# Tuning a nanobody against RsfS

The target is ribosomal silencing factor RsfS from *Candidatus* Midichloria mitochondrii.

Target sequence: MKDIEYIKDVILNSLDQDQAEDIKVCDLTNKMDFARYLVIASGRSNRHVASLIENLMERLKNINILSTASGLEEANWVLLDAGDIVVNAFIPEYRALYKLEELWG

Starting nanobody, numbered sequentially along the chain: QVQLVESGGGLVQAGDSLRLSCAASGRLFAFQDIAWFRQAPGKEREFVAAIGFFGGPEYYADSVRGRFTISKDNAKNTVNLRMNSLKSEDTAIYYCAARLAPYGPDVYSSSDYEYWGQGTQVTVSS

Predicted structure:
Amino acid sequence: MKDIEYIKDVILNSLDQDQAEDIKVCDLTNKMDFARYLVIASGRSNRHVASLIENLMERLKNINILSTASGLEEANWVLLDAGDIVVNAFIPEYRALYKLEELWG
Amino acid sequence: QVQLVESGGGLVQAGDSLRLSCAASGRLFAFQDIAWFRQAPGKEREFVAAIGFFGGPEYYADSVRGRFTISKDNAKNTVNLRMNSLKSEDTAIYYCAARLAPYGPDVYSSSDYEYWGQGTQVTVSS
């Protein structure tokens, strides 16, 4: 079993390698119980957002971590549920609209 | 998997108030858009109100704006619809519906909602 800090590093490295912008990690310990970490990032376009998440899903699969994506078809915002870590990738307009990182810091 | 159970319907007089509740399940409740739709006999299902993930933003049909208030209680996994100044045209079966928030801000189309409750009857007599 991979520990959660290793999985977090795989996620952050994947997003960075694929040139995601403004990557932010919110530690949800003792704040919410749906996940340990919330990761938020921007892509330059819908296509870039989709590829960020699709590539991340593949890299997680290579380390035996199952994940489920929502929103890939339109990709204004894609949510990736990786269990203890939830990743959200947005085009900047949608990120500004929803302001997820302001809810927890 | 999301399960939705509506409650709070009933028979009331015009001008009365009523509170509907939608109990929702699911680990990612905080990320769900929750909407109320209604359907009167012989009519198409129509949008009433919606509330986005984490308790905002709120959306209302023009016919209910100013009279109905939607709210979300993340601690209880519930969405409430407070209906004030009820009119006979508000008579309908009210349905709670849910979708995961990545559908974006367009909350009005019933076809975008994957999960539906059984409905609760609201009847407003004059």
């Amino acid at each position: 079993m991979k520990d959660i800090e290793y999985i977090k590093d795989v996620i952050l490295n994947s997003l960075d390698q694929d040139q995601a912008e403004d990557i932010k990690v919110c530690d949800l310990t003792n704040k919410m119980d749906f996940a340990r970490y919330l990761v938020i990032a921007s892509g330059r376009s819908n296509r870039h957002v989709a590829s960020l998440i699709e590539n991340l899903m593949e890299r997680l699969k290579n380390i035996n971590i199952l994940s489920t994506a929502s929103g890939l078809e339109e990709a204004n915002w894609v949510l990736l549920d990786a269990g203890d870590i939830v990743v959200n990738a947005f085009i900047p307009e949608y990120r500004a609209l929803y302001k997820l990182e302001e809810l927890w810091g | 998997q999301v399960q939705l159970v509506e409650s709070g319907g009933g028979l009331v007089q015009a001008g009365d108030s009523l509170r509907l509740s939608c109990a929702a399940s699911g680990r990612l409740f905080a990320f769900q858009d929750i909407a109320w739709f209604r359907q009167a006999p012989g009519k198409e299902r129509e949008f009433v109100a919606a509330i986005g993930f984490f308790g905002g933003p709120e959306y209302y049909a023009d016919s209910v704006r100013g009279r109905f208030t939607i709210s979300k209680d993340n601690a209880k996994n519930t969405v409430n619809l407070r209906m004030n100044s009820l009119k006979s045209e508000d008579t309908a079966i009210y349905y709670c519906a849910a979708r995961l928030a990545p559908y974006g801000p367009d909350v009005y189309s019933s076809s975008d909602y994957e999960y539906w409750g059984q409905g609760t009857q609201v009847t407003v007599s004059s």

Every structure and binding outcome here comes from computer prediction, not measurement.

## F53L + P105L

Does F53L + P105L hurt binding? No, predicted binding is essentially unchanged. In CDR2, Leu53 keeps the old phenylalanine's contacts with target Trp77 and Tyr98 but loses Leu100. In CDR3, Leu105 gives up the proline's packing against target Tyr94 and Leu97. Those lost contacts seem dispensable. The starting design remains the template, the best design so far, on which the next trial builds.

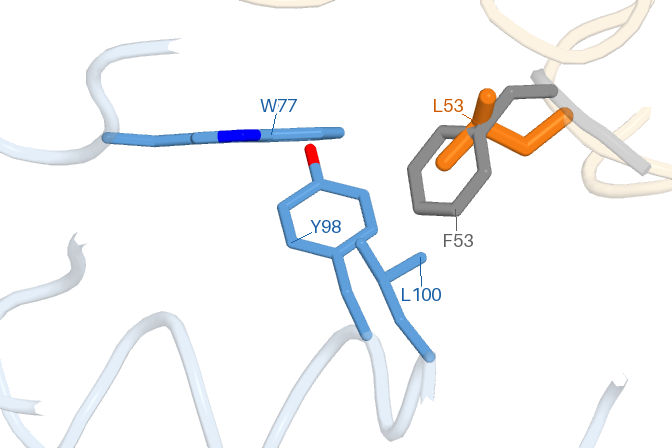
F53L near target Trp77, Tyr98 and Leu100, with the old side chain gray, the new one orange and target residues blue. Each close-up shows one of several predicted models, with close polar atoms joined by dashes; the discussion ignores those that don't recur across predictions.

## A30V + P57S

Is A30V + P57S likely to be harmful? No, it is predicted to help, and both mutations join the template. In CDR1, Ala30 has no stable contact, whereas the larger Val30 reaches target Phe34. Position 57 in CDR2 lacks a stable contact either way. The added hydrophobic packing is a plausible cause, though neither mutation is tested alone.

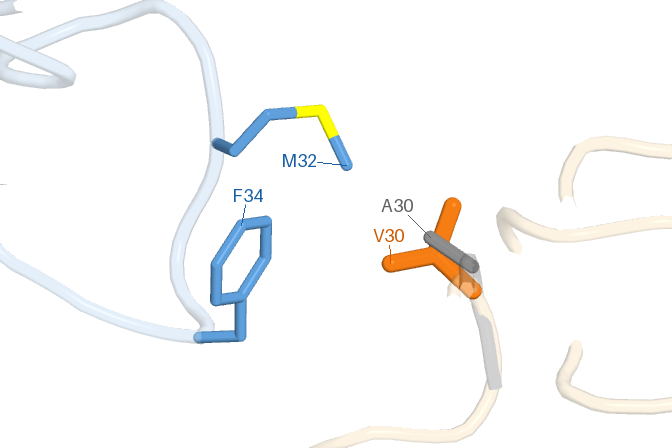
A30V beside target Met32 and Phe34.

## F31T + Y103F

Does F31T + Y103F make a better or a worse binder? A far worse one in the model, with no reliable pose. The template's Phe31, in CDR1, nestles against target Phe34, Trp77, Leu79 and Trp104, a hydrophobic patch that small, polar threonine would probably fill poorly. CDR3's Tyr103 only grazes target Ser70, but the loss of its hydroxyl may also matter.

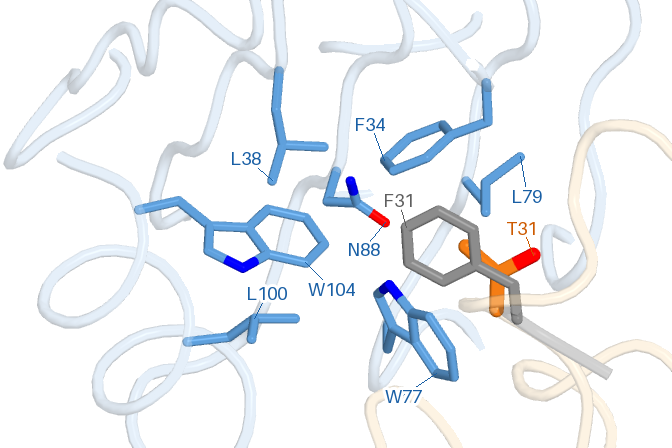
F31T among target Phe34, Trp77, Leu79 and Trp104.

## R27V

Does R27V weaken binding? Yes, the prediction worsens. Arg27 in CDR1 forms a salt bridge with target Asp81, hydrogen-bonds to the backbone of Phe34 and Gly83, and lies against Phe34. Short, uncharged valine merely brushes Asp81. A new contact between binder Val30 and target Trp104 apparently cannot replace that network, so Arg27 stays.

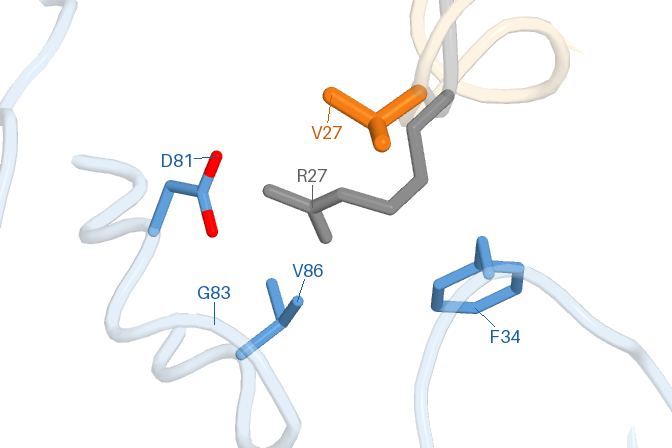
R27V near target Phe34, Asp81 and Gly83.

## A101G

Is A101G likely to do harm? Yes, modelled binding is worse. Ala101 in CDR3 rests on target Trp77, which glycine hardly reaches. Removing the methyl group probably costs packing and loosens the loop, even though binder Phe54 gains a contact with target Leu100. The template keeps alanine.

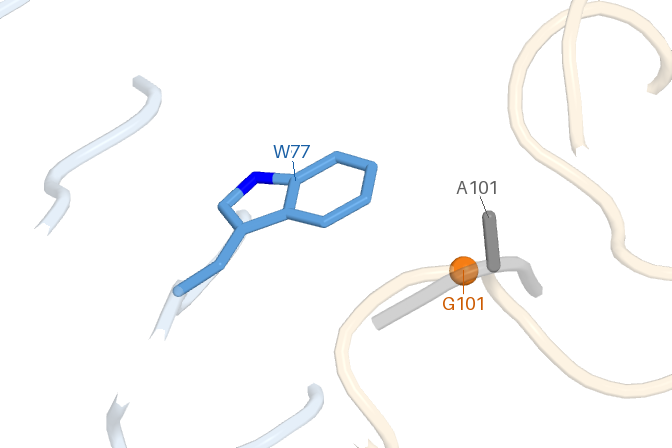
A101G next to target Trp77.

## F54Y + Y103F

Is the binder better or worse with F54Y + Y103F? It is predicted to be worse, and its pose is uncertain. Phe54 in CDR2 sits against target Leu103 and Trp104, nonpolar neighbors that may not welcome a hydroxyl. CDR3's Tyr103 also loses its hydroxyl near target Ser70, so either mutation could be responsible. Neither is kept.

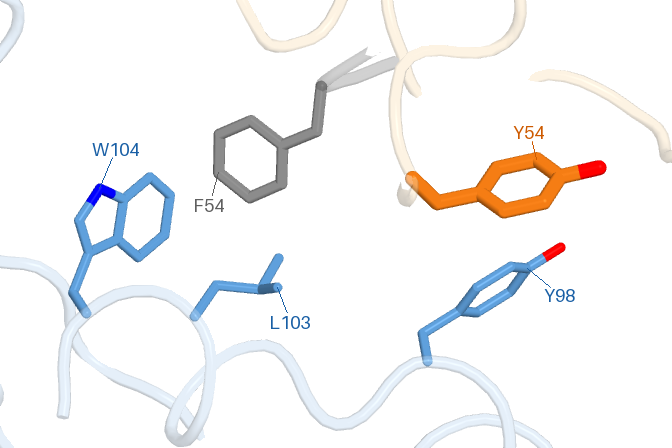
F54Y near target Tyr98, Leu103 and Trp104, with the variant laid onto the earlier design's pose.

## L28Y

Does L28Y hurt binding? Yes, the predicted loss is large, and the model finds no convincing pose. Leu28 in CDR1 fits against target Phe34 and Asp81, right beside the binder's Arg27. A bulky, rigid ring may crowd this corner, though without a pose that remains an inference.

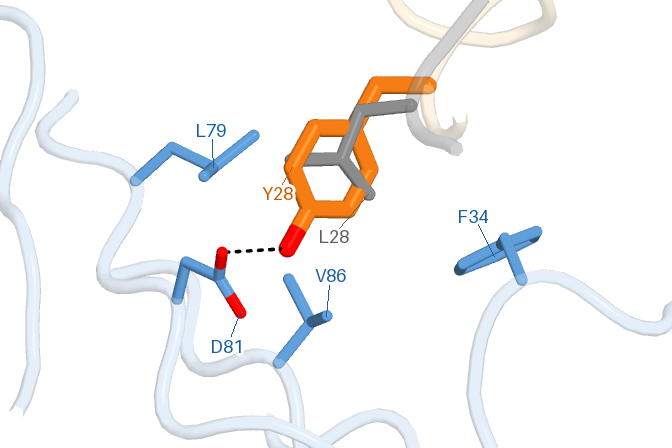
L28Y near target Phe34, Leu79, Asp81 and Val86.

## F53P

Is F53P likely to be harmful? No, it is computed to be beneficial and enters the template. Pro53 keeps CDR2 against target Trp77 and Tyr98 but loses Leu100, which binder Phe54 picks up. Binder Phe31 gains target Leu38 and Val86, while the binder's own Leu100 leaves target Ser70. Leucine at 53, tried alongside P105L, brought no gain, so proline may help by shaping the loop and letting other residues settle in.

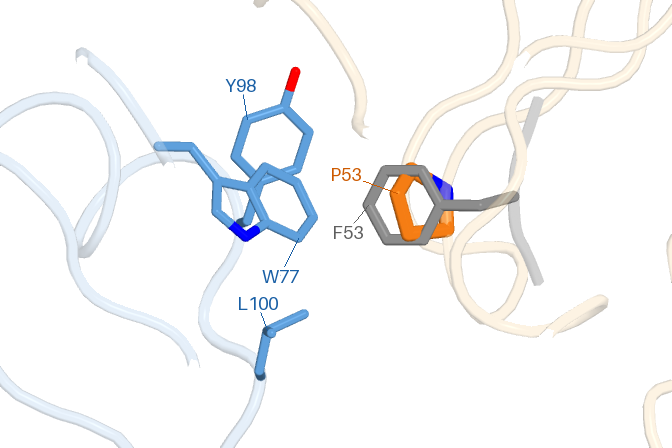
F53P beside target Trp77, Tyr98 and Leu100.

## P102F

Does P102F give a better or a worse binder? Neither; the prediction stays comparable. Pro102 in CDR3 touches target Trp77, and phenylalanine extends to Ser70 and Gly71 too. The backbone of binder Ala101 gains a hydrogen bond to target Tyr98, and binder Pro105 meets target Leu97. These additions bring no clear benefit, for reasons the contacts don't reveal, and proline stays.

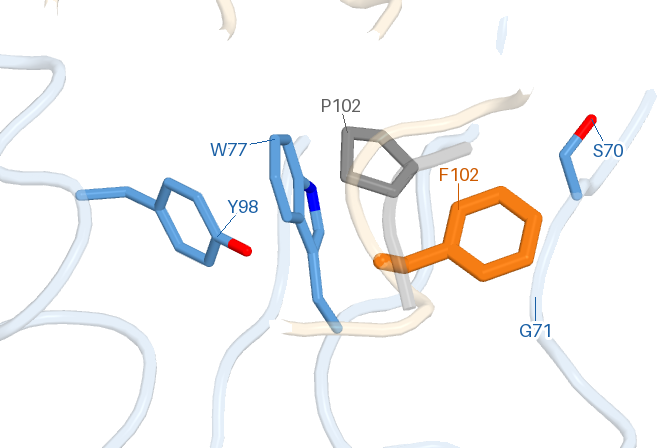
P102F near target Ser70, Gly71, Trp77 and Tyr98.

## G52K + F54A

Does G52K + F54A hurt binding? No, predicted binding improves greatly, and both CDR2 mutations are carried forward. Lys52 leans on target Tyr98, where glycine made no stable contact and binder Pro53 now lets go. Ala54 retains only target Leu103, surrendering the phenylalanine's contacts with Phe34, Leu100 and Trp104.

Meanwhile, binder Val30 reaches target Trp104, and binder Gly55 forms a backbone-to-backbone hydrogen bond with target Tyr98. Removing the ring may let the loop sit closer, but the credit belongs to the pair.

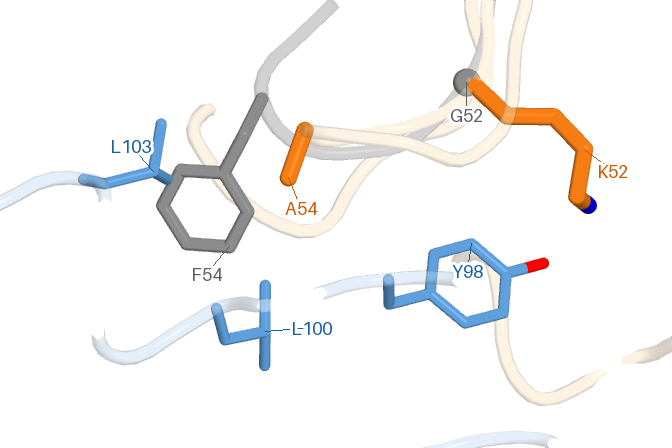
G52K + F54A near target Tyr98, Leu100 and Leu103, with the old binder laid onto the new pose.

## L28W + A54S

Is L28W + A54S likely to be harmful? Yes, severely so in the model. Trp28 in CDR1 adds target Leu79 and Val86 to leucine's Asp81 contact, while Ser54 in CDR2 still touches target Leu103. Binder Pro53 regains target Tyr98, but Gly55 loses its hydrogen bond there, and binder Phe31 loses target Leu38. As with L28Y, excess bulk is a suspect, though polar serine may contribute.

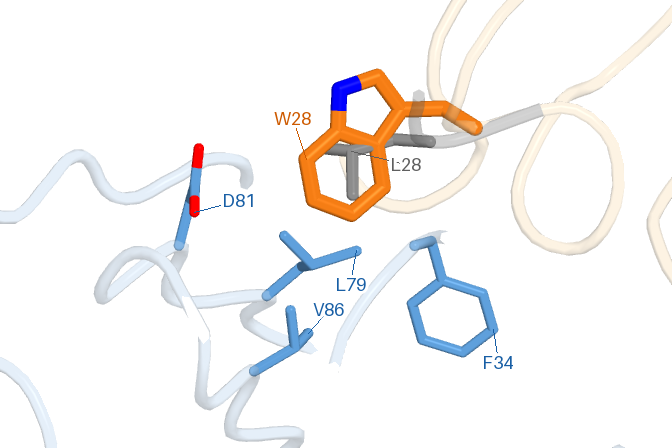
L28W near target Phe34, Leu79, Asp81 and Val86.

## F31T + G55T

Is the binder better or worse with F31T + G55T? Far worse by prediction, with no trustworthy pose. The mutations remove CDR1's Phe31 ring from target Phe34, Leu38, Leu79, Val86 and Leu100, and add a branched side chain where CDR2 hydrogen-bonds to target Tyr98. Both F31T variants fare badly, which suggests the ring matters, although each carries a second mutation.

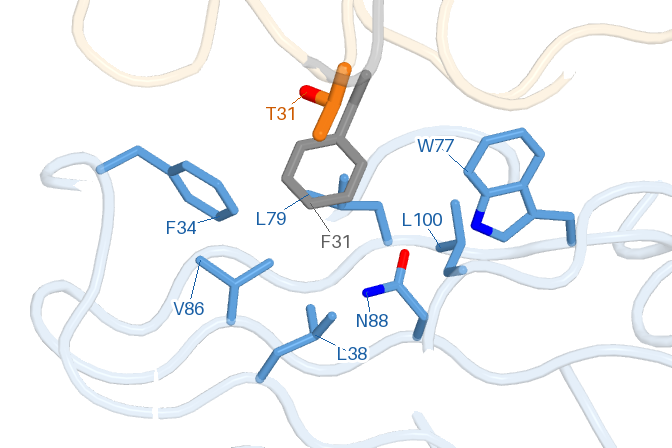
F31T among target Phe34, Leu38, Leu79, Val86 and Leu100.

## S110A

Does S110A hurt binding? No, computed binding is about the same. Neither serine nor alanine at this CDR3 position holds a contact with the target, so the hydroxyl probably matters little. The template is unchanged.

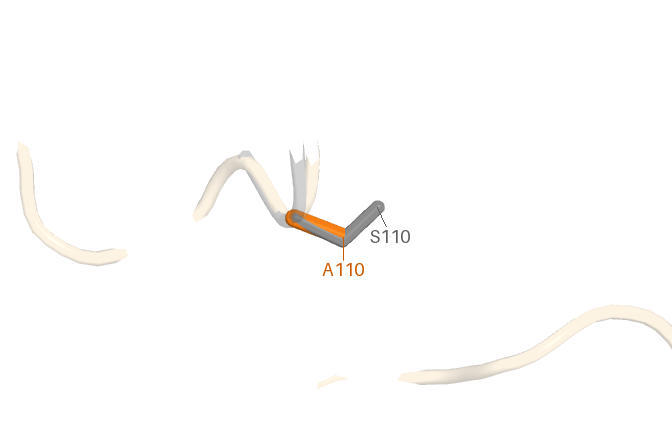
S110A, with no target residue close enough to be drawn.

## R99I

Is R99I likely to do harm? No, it is predicted to help, and the template takes it on. Neither side chain at this CDR3 position makes lasting contact with the target, so the effect is presumably indirect, perhaps through loop shape. Binder Tyr103 now hydrogen-bonds to target Ser70, binder Pro102 reaches target Leu79, and binder Ala54 reaches target Leu100. The binder's Lys52 comes away from target Tyr98.

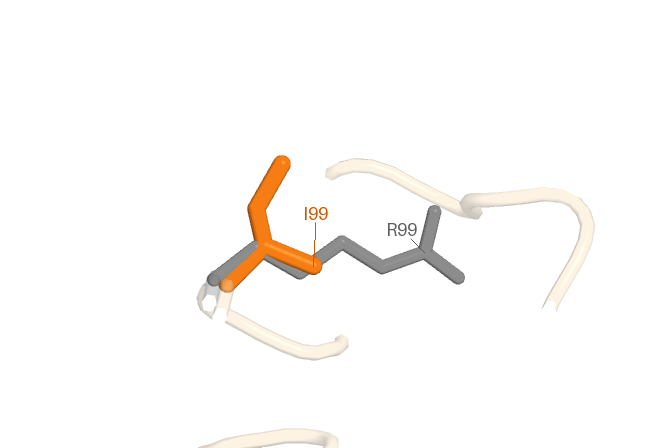
R99I, with no target residue near enough to show.

## P53K

Does P53K make a better or a worse binder? A far worse one, the model predicts. Lys53 adds target Tyr98 to proline's Trp77 contact, but its CDR2 neighbors suffer: Ala54 loses target Leu100, and Gly55 loses its hydrogen bond to Tyr98. This fits the idea that proline holds the loop in a useful shape, so it stays.

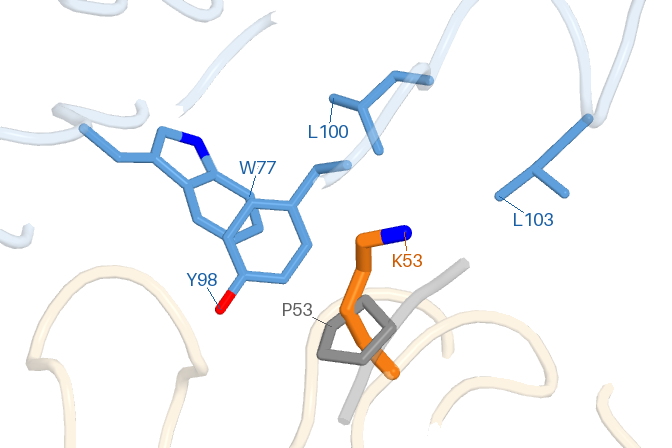
P53K near target Trp77, Tyr98, Leu100 and Leu103.

## V30K + G56W

Does V30K + G56W hurt binding? Yes, predicted binding falls sharply. Lys30 in CDR1 keeps valine's contacts with target Phe34 and Trp104 and adds Met32. Trp56 in CDR2 presses on target Leu97 and Tyr98, which glycine only skimmed.

Binder Phe31 trades target Leu38 for Trp104, binder Ala54 loses target Leu100, and the hydrogen bond from binder Gly55 disappears again. A charge among hydrophobic residues or a ring displacing CDR2 could explain the result. Both mutations are dropped.

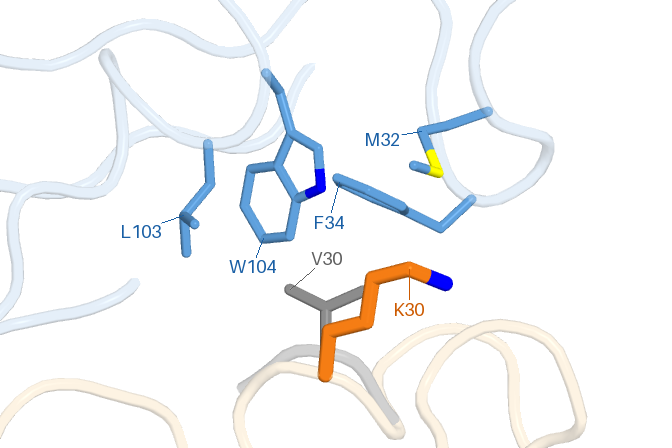
V30K beside target Met32, Phe34, Leu103 and Trp104.

## The resulting design

The best design carries A30V + G52K + F53P + F54A + P57S + R99I. It is predicted to bind far better than the starting nanobody, with a confidently modelled interface.

Final sequence: QVQLVESGGGLVQAGDSLRLSCAASGRLFVFQDIAWFRQAPGKEREFVAAIKPAGGSEYYADSVRGRFTISKDNAKNTVNLRMNSLKSEDTAIYYCAAILAPYGPDVYSSSDYEYWGQGTQVTVSS

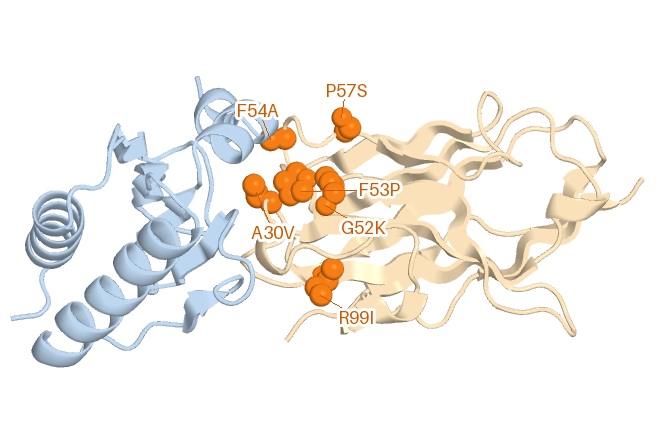
The final complex, with the target pale blue, the binder pale orange and side chains that differ from the start as orange spheres.

## What RsfS wants from a binder

In CDR1, the predictions favor a long, positive side chain at 27, with arginine engaging target Asp81 and the nearby backbone. They also favor leucine over large aromatics at 28, a small hydrophobe at 30 against target Phe34 and Trp104, and a phenyl ring at 31 in the patch around target Leu38, Leu79 and Val86.

In CDR2, they favor a compact Pro53–Ala54–Gly55 stretch, in a loop that also carries Lys52. It meets target Trp77, Leu100 and Leu103 and hydrogen-bonds to the backbone of Tyr98. In CDR3, they favor Ala101 and Pro102 against target Trp77, Tyr103 offering its hydroxyl to target Ser70, and isoleucine over arginine at 99, away from the interface.

The changes to avoid are those that strip away the binder's Arg27, Phe31 or Ala101 side chains, or crowd position 28 or the CDR2 turn. Once the Gly55 hydrogen bond has formed, every variant that loses it is predicted to bind far worse, even when its new side chains touch more of the target.